Design review of a minibinder against a bacterial HEPN domain-containing protein

The starting design is a 64-residue minibinder with three helices, directed at a bacterial HEPN domain-containing protein.

Starting design: SREQRALRRRFARLLKALRDNGDPDAEREYQRLRAEMKRVFSPETVEFFARIFRRVADRAAANQ

Target sequence: MNPPDKKRLPGSPEEWLSHARSDLKLAKLGKATPDILSQQTCFHAQQAVEKALKAVLFSHRIDFPLTHDIDELIDILDNAGISLPSEFSNAGILTPYAVETRYPGYWGEITDHDVDEAIQLSEKVVTWAKEKVSKHK

In silico complex, binder last:
Amino acid sequence: MNPPDKKRLPGSPEEWLSHARSDLKLAKLGKATPDILSQQTCFHAQQAVEKALKAVLFSHRIDFPLTHDIDELIDILDNAGISLPSEFSNAGILTPYAVETRYPGYWGEITDHDVDEAIQLSEKVVTWAKEKVSKHK
Amino acid sequence: SREQRALRRRFARLLKALRDNGDPDAEREYQRLRAEMKRVFSPETVEFFARIFRRVADRAAANQ
């Protein structure tokens, strides 16, 4: 029996940020490396955002559901008065990248622009999250 | 915007339901969602999600 319906993940805000920053570094490396598929690069960009948002939620002691939906996390933050700047509040466009691939070519039209946007959004969210966690001590 | 996030969340839930269990009404649900998305997203964004839906739906149909 699981009351309440939500499950808190273990760790600390700093641990979640460390993992988010590692995923961001992998996304940037993937972009810079010709043999790494764009879908892997964008997957890590999504993971960086997801973990960064969870770090902020942890630092503010806000419960959240087991979800990989970035917009759901943003909604929880927004409802708690912690709104992302409008410049990157569309980070939820990255959620589909966390839907893993079963076949080569699942993401057959990931463009260079898509990769750049994913990395740019992930950089902005991770930077913002680091400041939010740091200032909420 | 909050409306844009709500539409993206509906899309994510539709894809998850389709991928996990199939959804006999998925095409109808998607067409309703696409109509709403066209009102608030750029054509490029709408087409990005259309490509994703097509691939997930085609894969789910092949798994039947």

All structures and effects on binding described here are a computational model's estimates, and none has been measured.

The binder sits on the target through helices 1 and 3. Helix 1 lays a row of arginines along an acidic stretch, forming salt bridges from binder R2 to target D78, R5 to D75 and D78, R8 to D71, and R9 to D75. Helix 3 meets a more aromatic surface, where binder F48 rests against target Y97 and W107, I52 against P96 and W107, R55 and V56 against Y106, and R59 against Y103. Each variant is made from the best design so far, called the parent sequence, and is compared with it. Edited positions always belong to the binder.

The first variant changes R to E at position 5 and R to I at position 9, and it is a far poorer predicted binder. In the parent sequence, these helix 1 arginines both pair with target D75 and lie against D71, with R5 also reaching D78. The variant cannot be placed reliably on the target, so its new contacts are unknown. Glutamate would bring negative charge to an acidic patch and isoleucine cannot form a salt bridge, so either edit could be responsible. Neither is kept.

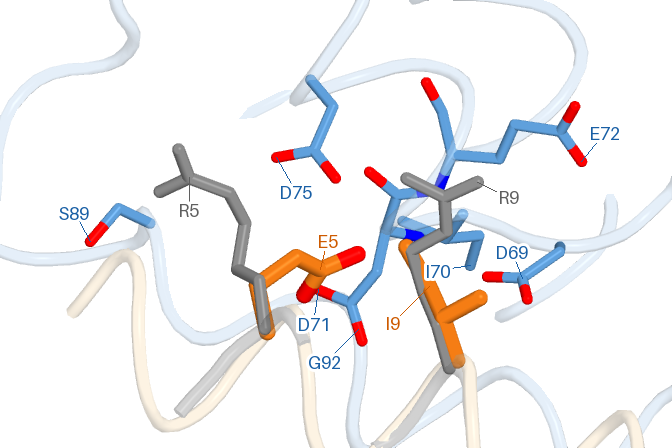
R to E at position 5 and R to I at position 9, overlaid on the parent pose, with old side chains in gray, new ones in orange and target residues, including D71, E72 and D75, in blue. The close-ups each come from a single predicted structure, whose polar contacts are dashed; the text goes by what most predictions agree on, which may be fewer bonds.

With R to N at position 8, the modelled interface deteriorates sharply. Binder R8 forms a salt bridge with target D71 and also lies against G92 and I93, linking the acidic stretch to the neighboring surface. No dependable pose emerges with asparagine, which is neutral and probably too short to span that distance. R8 stays.

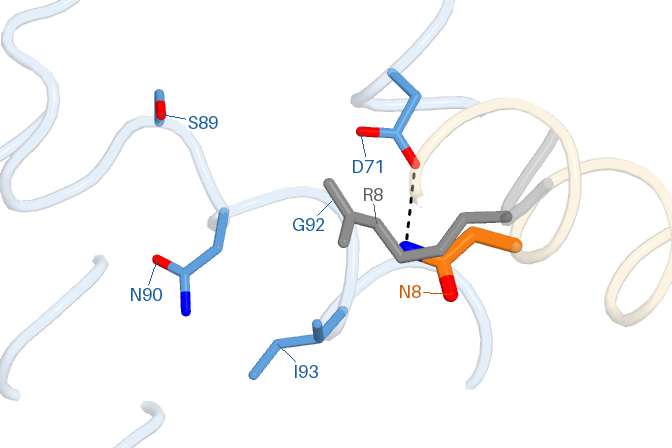
R to N at position 8, with target D71, G92 and I93.

Changing R to H at position 9 is computed to be unfavorable. The arginine lies along target D71 and E72 and pairs with D75, while the placement of the histidine variant is uncertain. Histidine is shorter and mostly uncharged at neutral pH, which suggests that polarity alone cannot replace arginine's reach and charge. The edit is dropped.

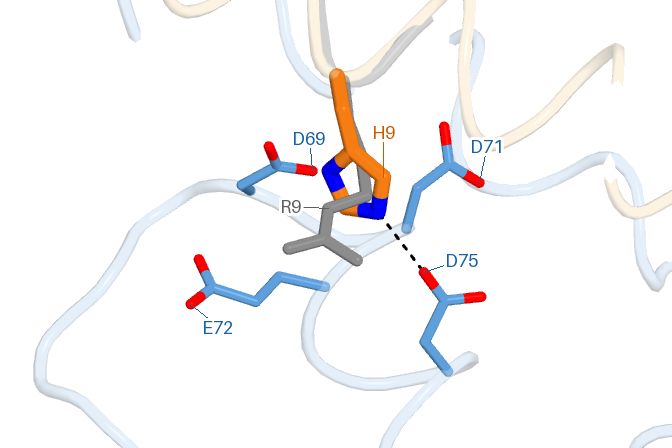
R to H at position 9, near target D69, D71, E72 and D75.

Combining L to I at position 33 with F to K at position 48 leaves predicted binding about the same. Position 33, in helix 2, has no stable target contact with either residue. At position 48, packing against target Y97 and W107 gives way to a salt bridge with D114. Elsewhere, binder R19 gains a hydrogen bond to the target V99 backbone but approaches the like-charged R102, binder R55 gains contact with G108, and binder I52 loses P96. These gains and losses may roughly cancel. The starting design remains the parent sequence.

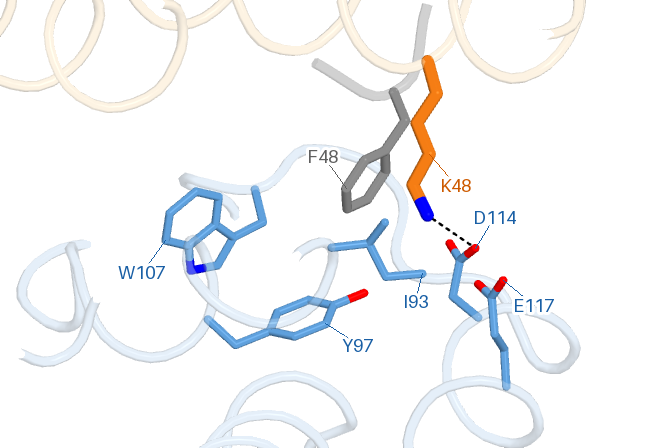
F to K at position 48, among target Y97, W107 and D114.

A variant with I to A at position 52 and R to Q at position 59 is a better predicted binder. Both sites are in helix 3. Alanine keeps the isoleucine's contact with target P96 but gives up W107, while glutamine stays against target Y103 and adds a hydrogen bond to its backbone. Helix 1 also gains, with binder F11 and L15 meeting target P96 and R19 hydrogen bonding to the V99 backbone. A smaller residue at 52 may let the helices settle around the proline, though the effects of the two edits cannot be separated. Both are carried forward.

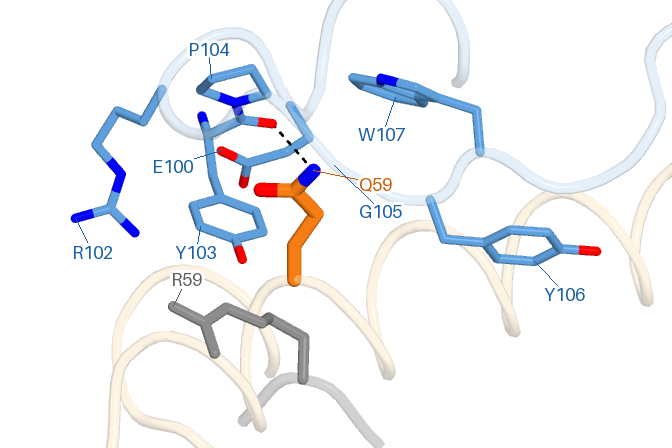
R to Q at position 59, beside target E100, Y103, Y106 and W107.

On this new parent sequence, R to P at position 8 with R to L at position 9 is expected to hurt greatly. The edits remove the side chains that pair with target D71 and D75, and the variant has no well-defined position on the target. Proline may also distort helix 1, since it lacks the backbone NH needed for helical hydrogen bonding. Both arginines are retained.

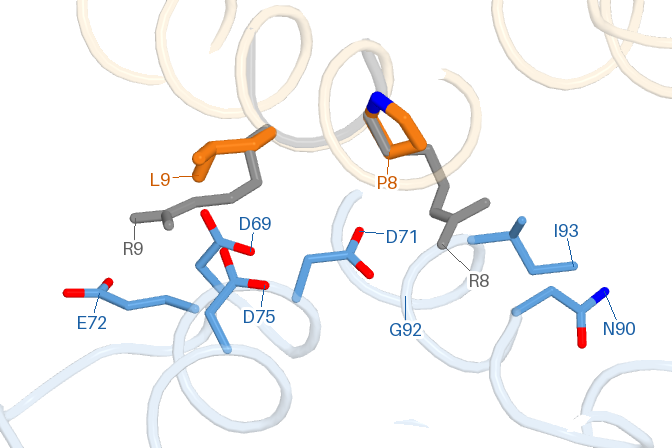
R to P at position 8 and R to L at position 9, overlaid on the parent pose near target D71, E72, D75 and I93.

The edit A to G at position 50 is computed to be about neutral. Neither residue makes a lasting target contact from this helix 3 site, although binder R55 loses its contact with target G108. Glycine generally makes a helix less stable, but no clear cost appears here. The parent sequence keeps alanine.

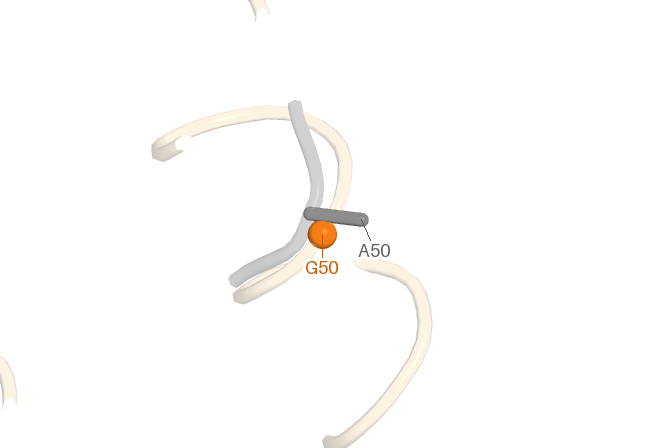
A to G at position 50, with no target residue close enough to be drawn.

Pairing R to S at position 8 with Q to V at position 59 gives a much poorer predicted binder. Serine cannot reproduce the salt bridge from R8 to target D71, and valine's side chain cannot replace the hydrogen bond from Q59 to the target Y103 backbone. The new pose is too uncertain to interpret. The earlier asparagine variant suggests that losing R8 could be enough, leaving the effect of valine unknown. Neither edit is kept.

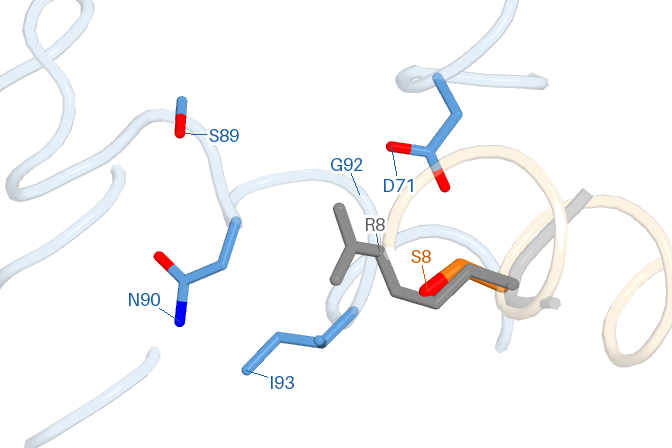
R to S at position 8, with target D71, G92 and I93.

After A to K at position 12, the modelled interface deteriorates severely. This helix 1 alanine only grazes target D69 and T95, and the lysine variant finds no reliable placement. A positive charge near D69 might look attractive, but the likely difficulty is that a long side chain has no room where the helix passes close to the target. A12 stays.

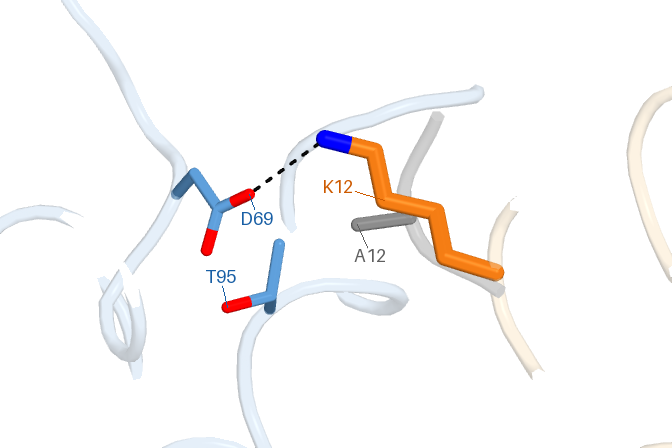
A to K at position 12, next to target D69 and T95.

Together, R to V at position 9 and R to E at position 19 are computed to be strongly unfavorable. In the parent sequence, R9 pairs with target D75. Farther along helix 1, R19 lies against target V99, hydrogen bonds to its backbone and has a backbone hydrogen bond to target R102. The variant yields no trustworthy pose. Valine removes a charge and glutamate lacks arginine's hydrogen bond donors, so the helix plausibly loses its hold in both places, though the share of each edit is unknown. The pair is discarded.

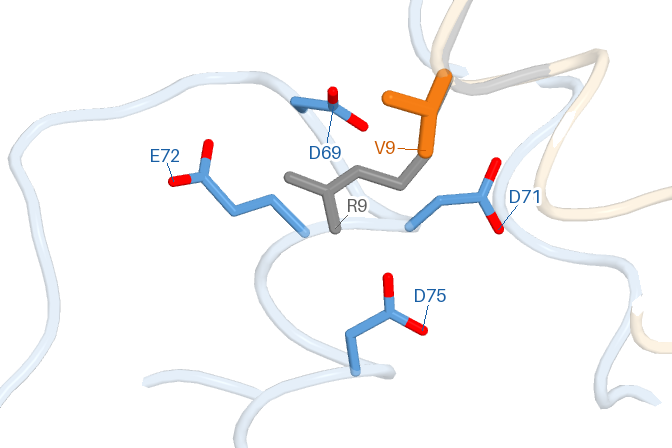
R to V at position 9, overlaid on the parent pose near target D69, D71, E72 and D75.

The variant with K to I at position 16 is a far better predicted binder. The lysine has no consistent partner on the target, whereas isoleucine rests against target V99. A branched hydrocarbon suits a valine surface, and probably covers it without the cost of drawing a charged group out of water. On helix 3, binder D58 and Q59 also gain contact with target W107, so some of the benefit may come from a change in how the whole binder sits. I16 joins the parent sequence.

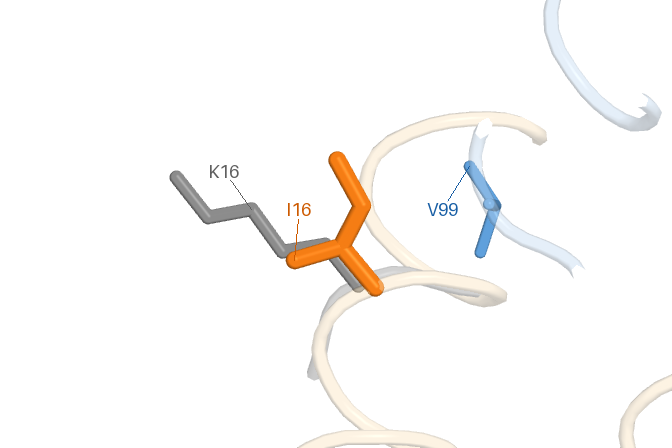
K to I at position 16, beside target V99.

With F to L at position 49, the modelled interface improves. Both residues only brush target I93 from helix 3, and binder R9 loses a salt bridge to target D69 while keeping the one to D75. The contacts do not explain the gain. L49 is carried forward.

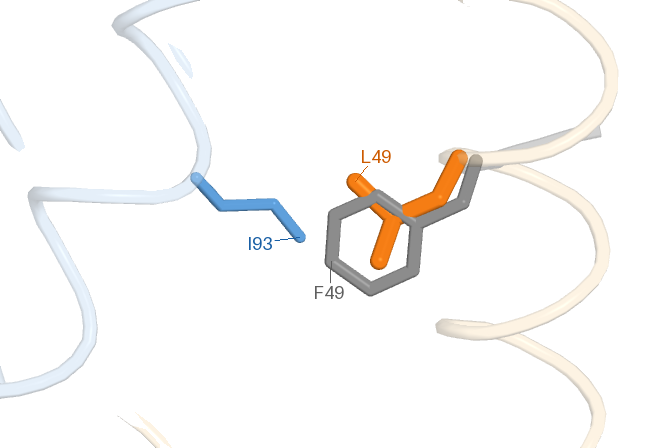
F to L at position 49, beside target I93.

Changing R to P at position 9 is expected to hurt badly. Arginine's contacts with target D71, E72 and D75 give way to an unresolved pose. The penalty is larger than for histidine on the starting design, which would fit proline disturbing the helix as well as removing the charge. The edit is dropped.

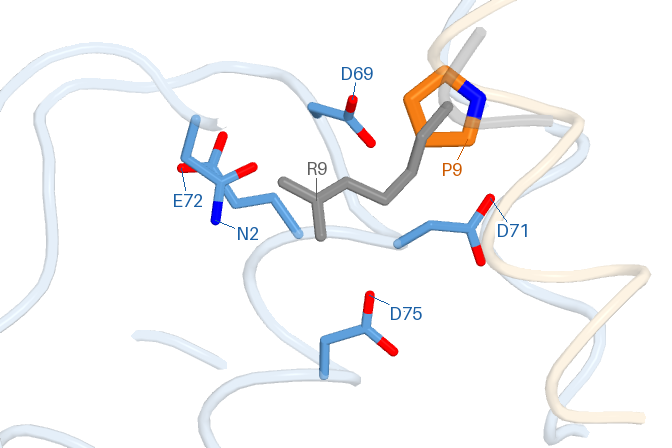
R to P at position 9, overlaid on the parent pose near target D71, E72 and D75.

The edit D to A at position 58 makes little difference to predicted binding. Aspartate, toward the end of helix 3, lies against target W107, while alanine only skims Y106. The aspartate's contact with the tryptophan therefore seems to contribute little. The parent sequence is unchanged.

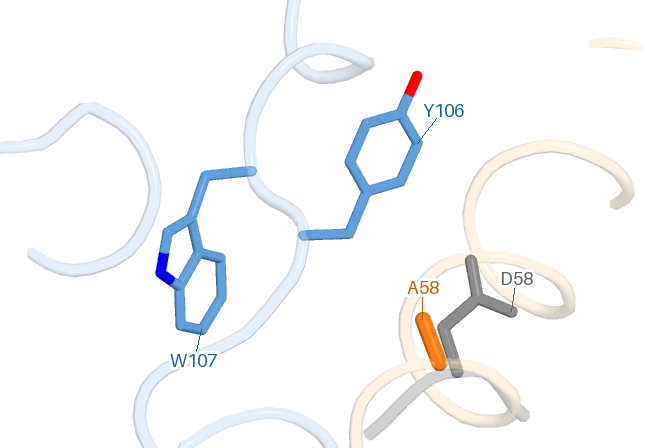
D to A at position 58, with target Y106 and W107.

With N to H at position 21, the modelled interface holds about level. Neither residue engages the target steadily from the end of helix 1, so exchanging these polar side chains presumably has little to act on. N21 stays.

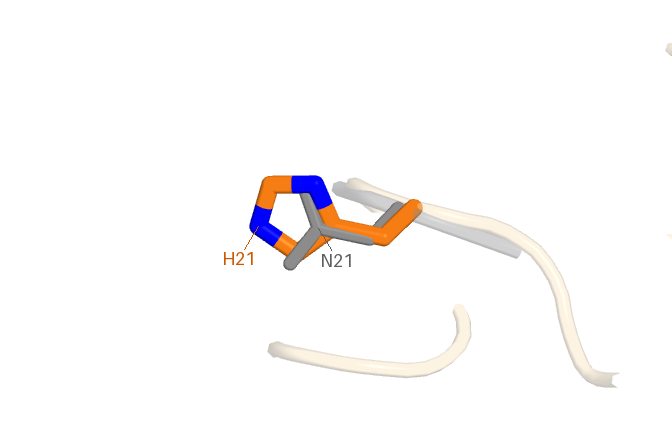
N to H at position 21, with no target residue near enough to be shown.

A variant with D to I at position 58 is a comparable predicted binder. Isoleucine leans on target Y106, whereas aspartate meets W107, and binder Q59 loses contact with target E100. A hydrophobic residue might seem a better match for these aromatic rings, but the similar results for aspartate, alanine and isoleucine suggest a tolerant edge of the interface. D58 is retained.

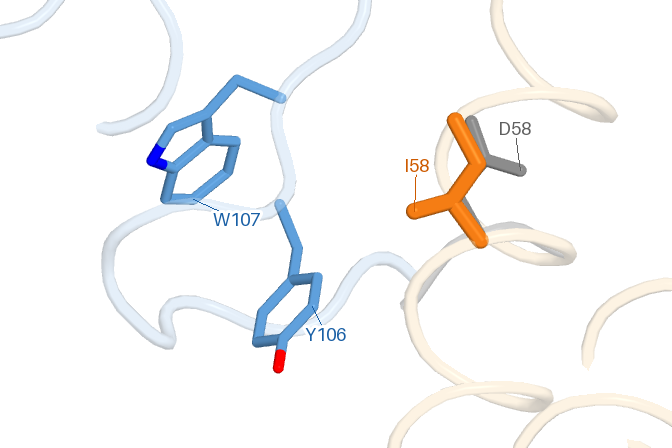
D to I at position 58, with target Y106 and W107.

Changing A to E at position 35 is expected neither to help nor to hurt appreciably. This helix 2 site has no persistent target contact before or after, so the added charge probably stays clear of the acidic patch. Binder D58 loses its contact with target W107, which again appears dispensable. The edit is not carried forward.

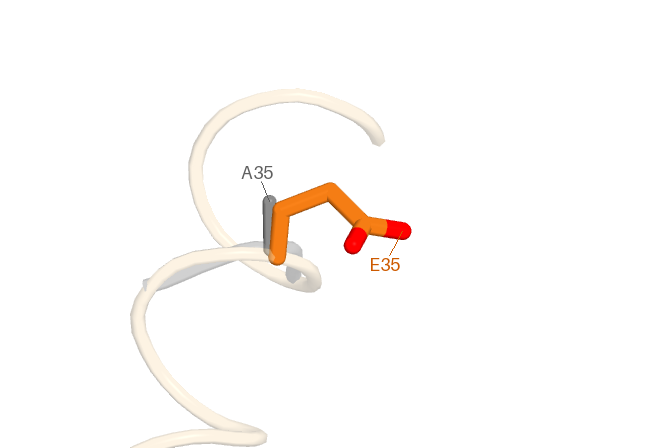
A to E at position 35, with no target residue close enough to appear.

The edit F to N at position 48 is computed to be highly unfavorable. In the current parent sequence, the phenylalanine lies against target I93, Y97 and D114, and with asparagine the binder cannot be placed with confidence. Lysine is tolerated here in an earlier variant that also changes position 33, so an aromatic ring may not be essential. A plausible reading is that phenylalanine supplies packing and lysine a salt bridge to D114, while the short, neutral asparagine supplies neither. F48 stays.

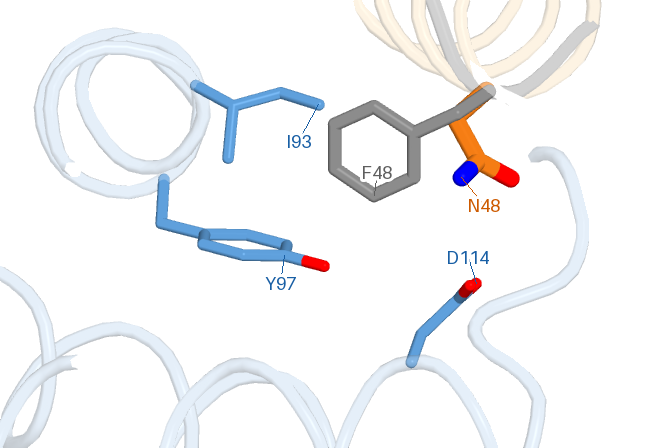
F to N at position 48, overlaid on the parent pose near target I93, Y97 and D114.

The best design overall carries K to I at position 16, F to L at position 49, I to A at position 52 and R to Q at position 59. It is a far better predicted binder than the starting design, and its interface is modelled with confidence.

Final design: SREQRALRRRFARLLIALRDNGDPDAEREYQRLRAEMKRVFSPETVEFLARAFRRVADQAAANQ

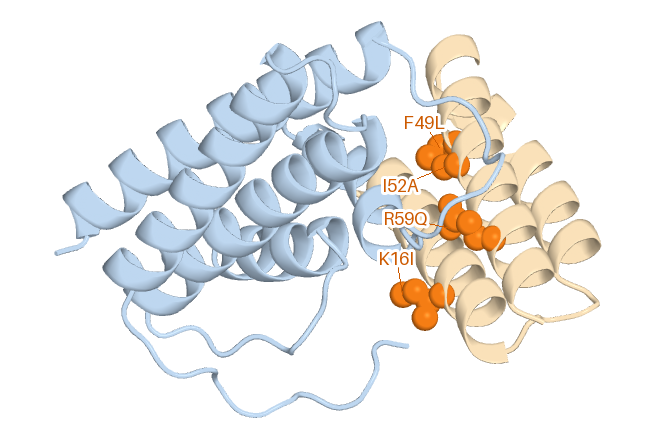
The whole final complex, with the target in pale blue, the binder in pale orange and the side chains that differ from the start as orange spheres.

Against this target, the predictions favor long, positively charged side chains along helix 1, with binder R2, R5, R8 and R9 facing target D71, D75 and D78. Single edits support the importance of R8 and R9, while R5 is changed only in a pair and R2 is untested. Farther along the helix, the predictions favor a small residue at 12 and a hydrophobic one at 16, where isoleucine against target V99 brings the largest gain. Binder L15 on target P96 and R19 at the V99 backbone complete this patch.

On helix 3, the predictions favor a side chain at 48 long enough to engage the surface around target Y97 and D114, leucine over phenylalanine at 49, and A52 together with Q59. In the final model, A52 rests on target P96, and Q59 lies against target E100, T101 and W107, its hydrogen bond now going to the T101 backbone. Binder R51 and R55 form salt bridges with target D114 and E100, respectively, though neither is tested by an edit. Positions 21, 33, 35, 50 and 58 appear to tolerate the edits tried. The predictions argue against neutral or acidic replacements for the interface arginines of helix 1, proline within that row, a long side chain such as lysine at 12, and a short polar one such as asparagine at 48.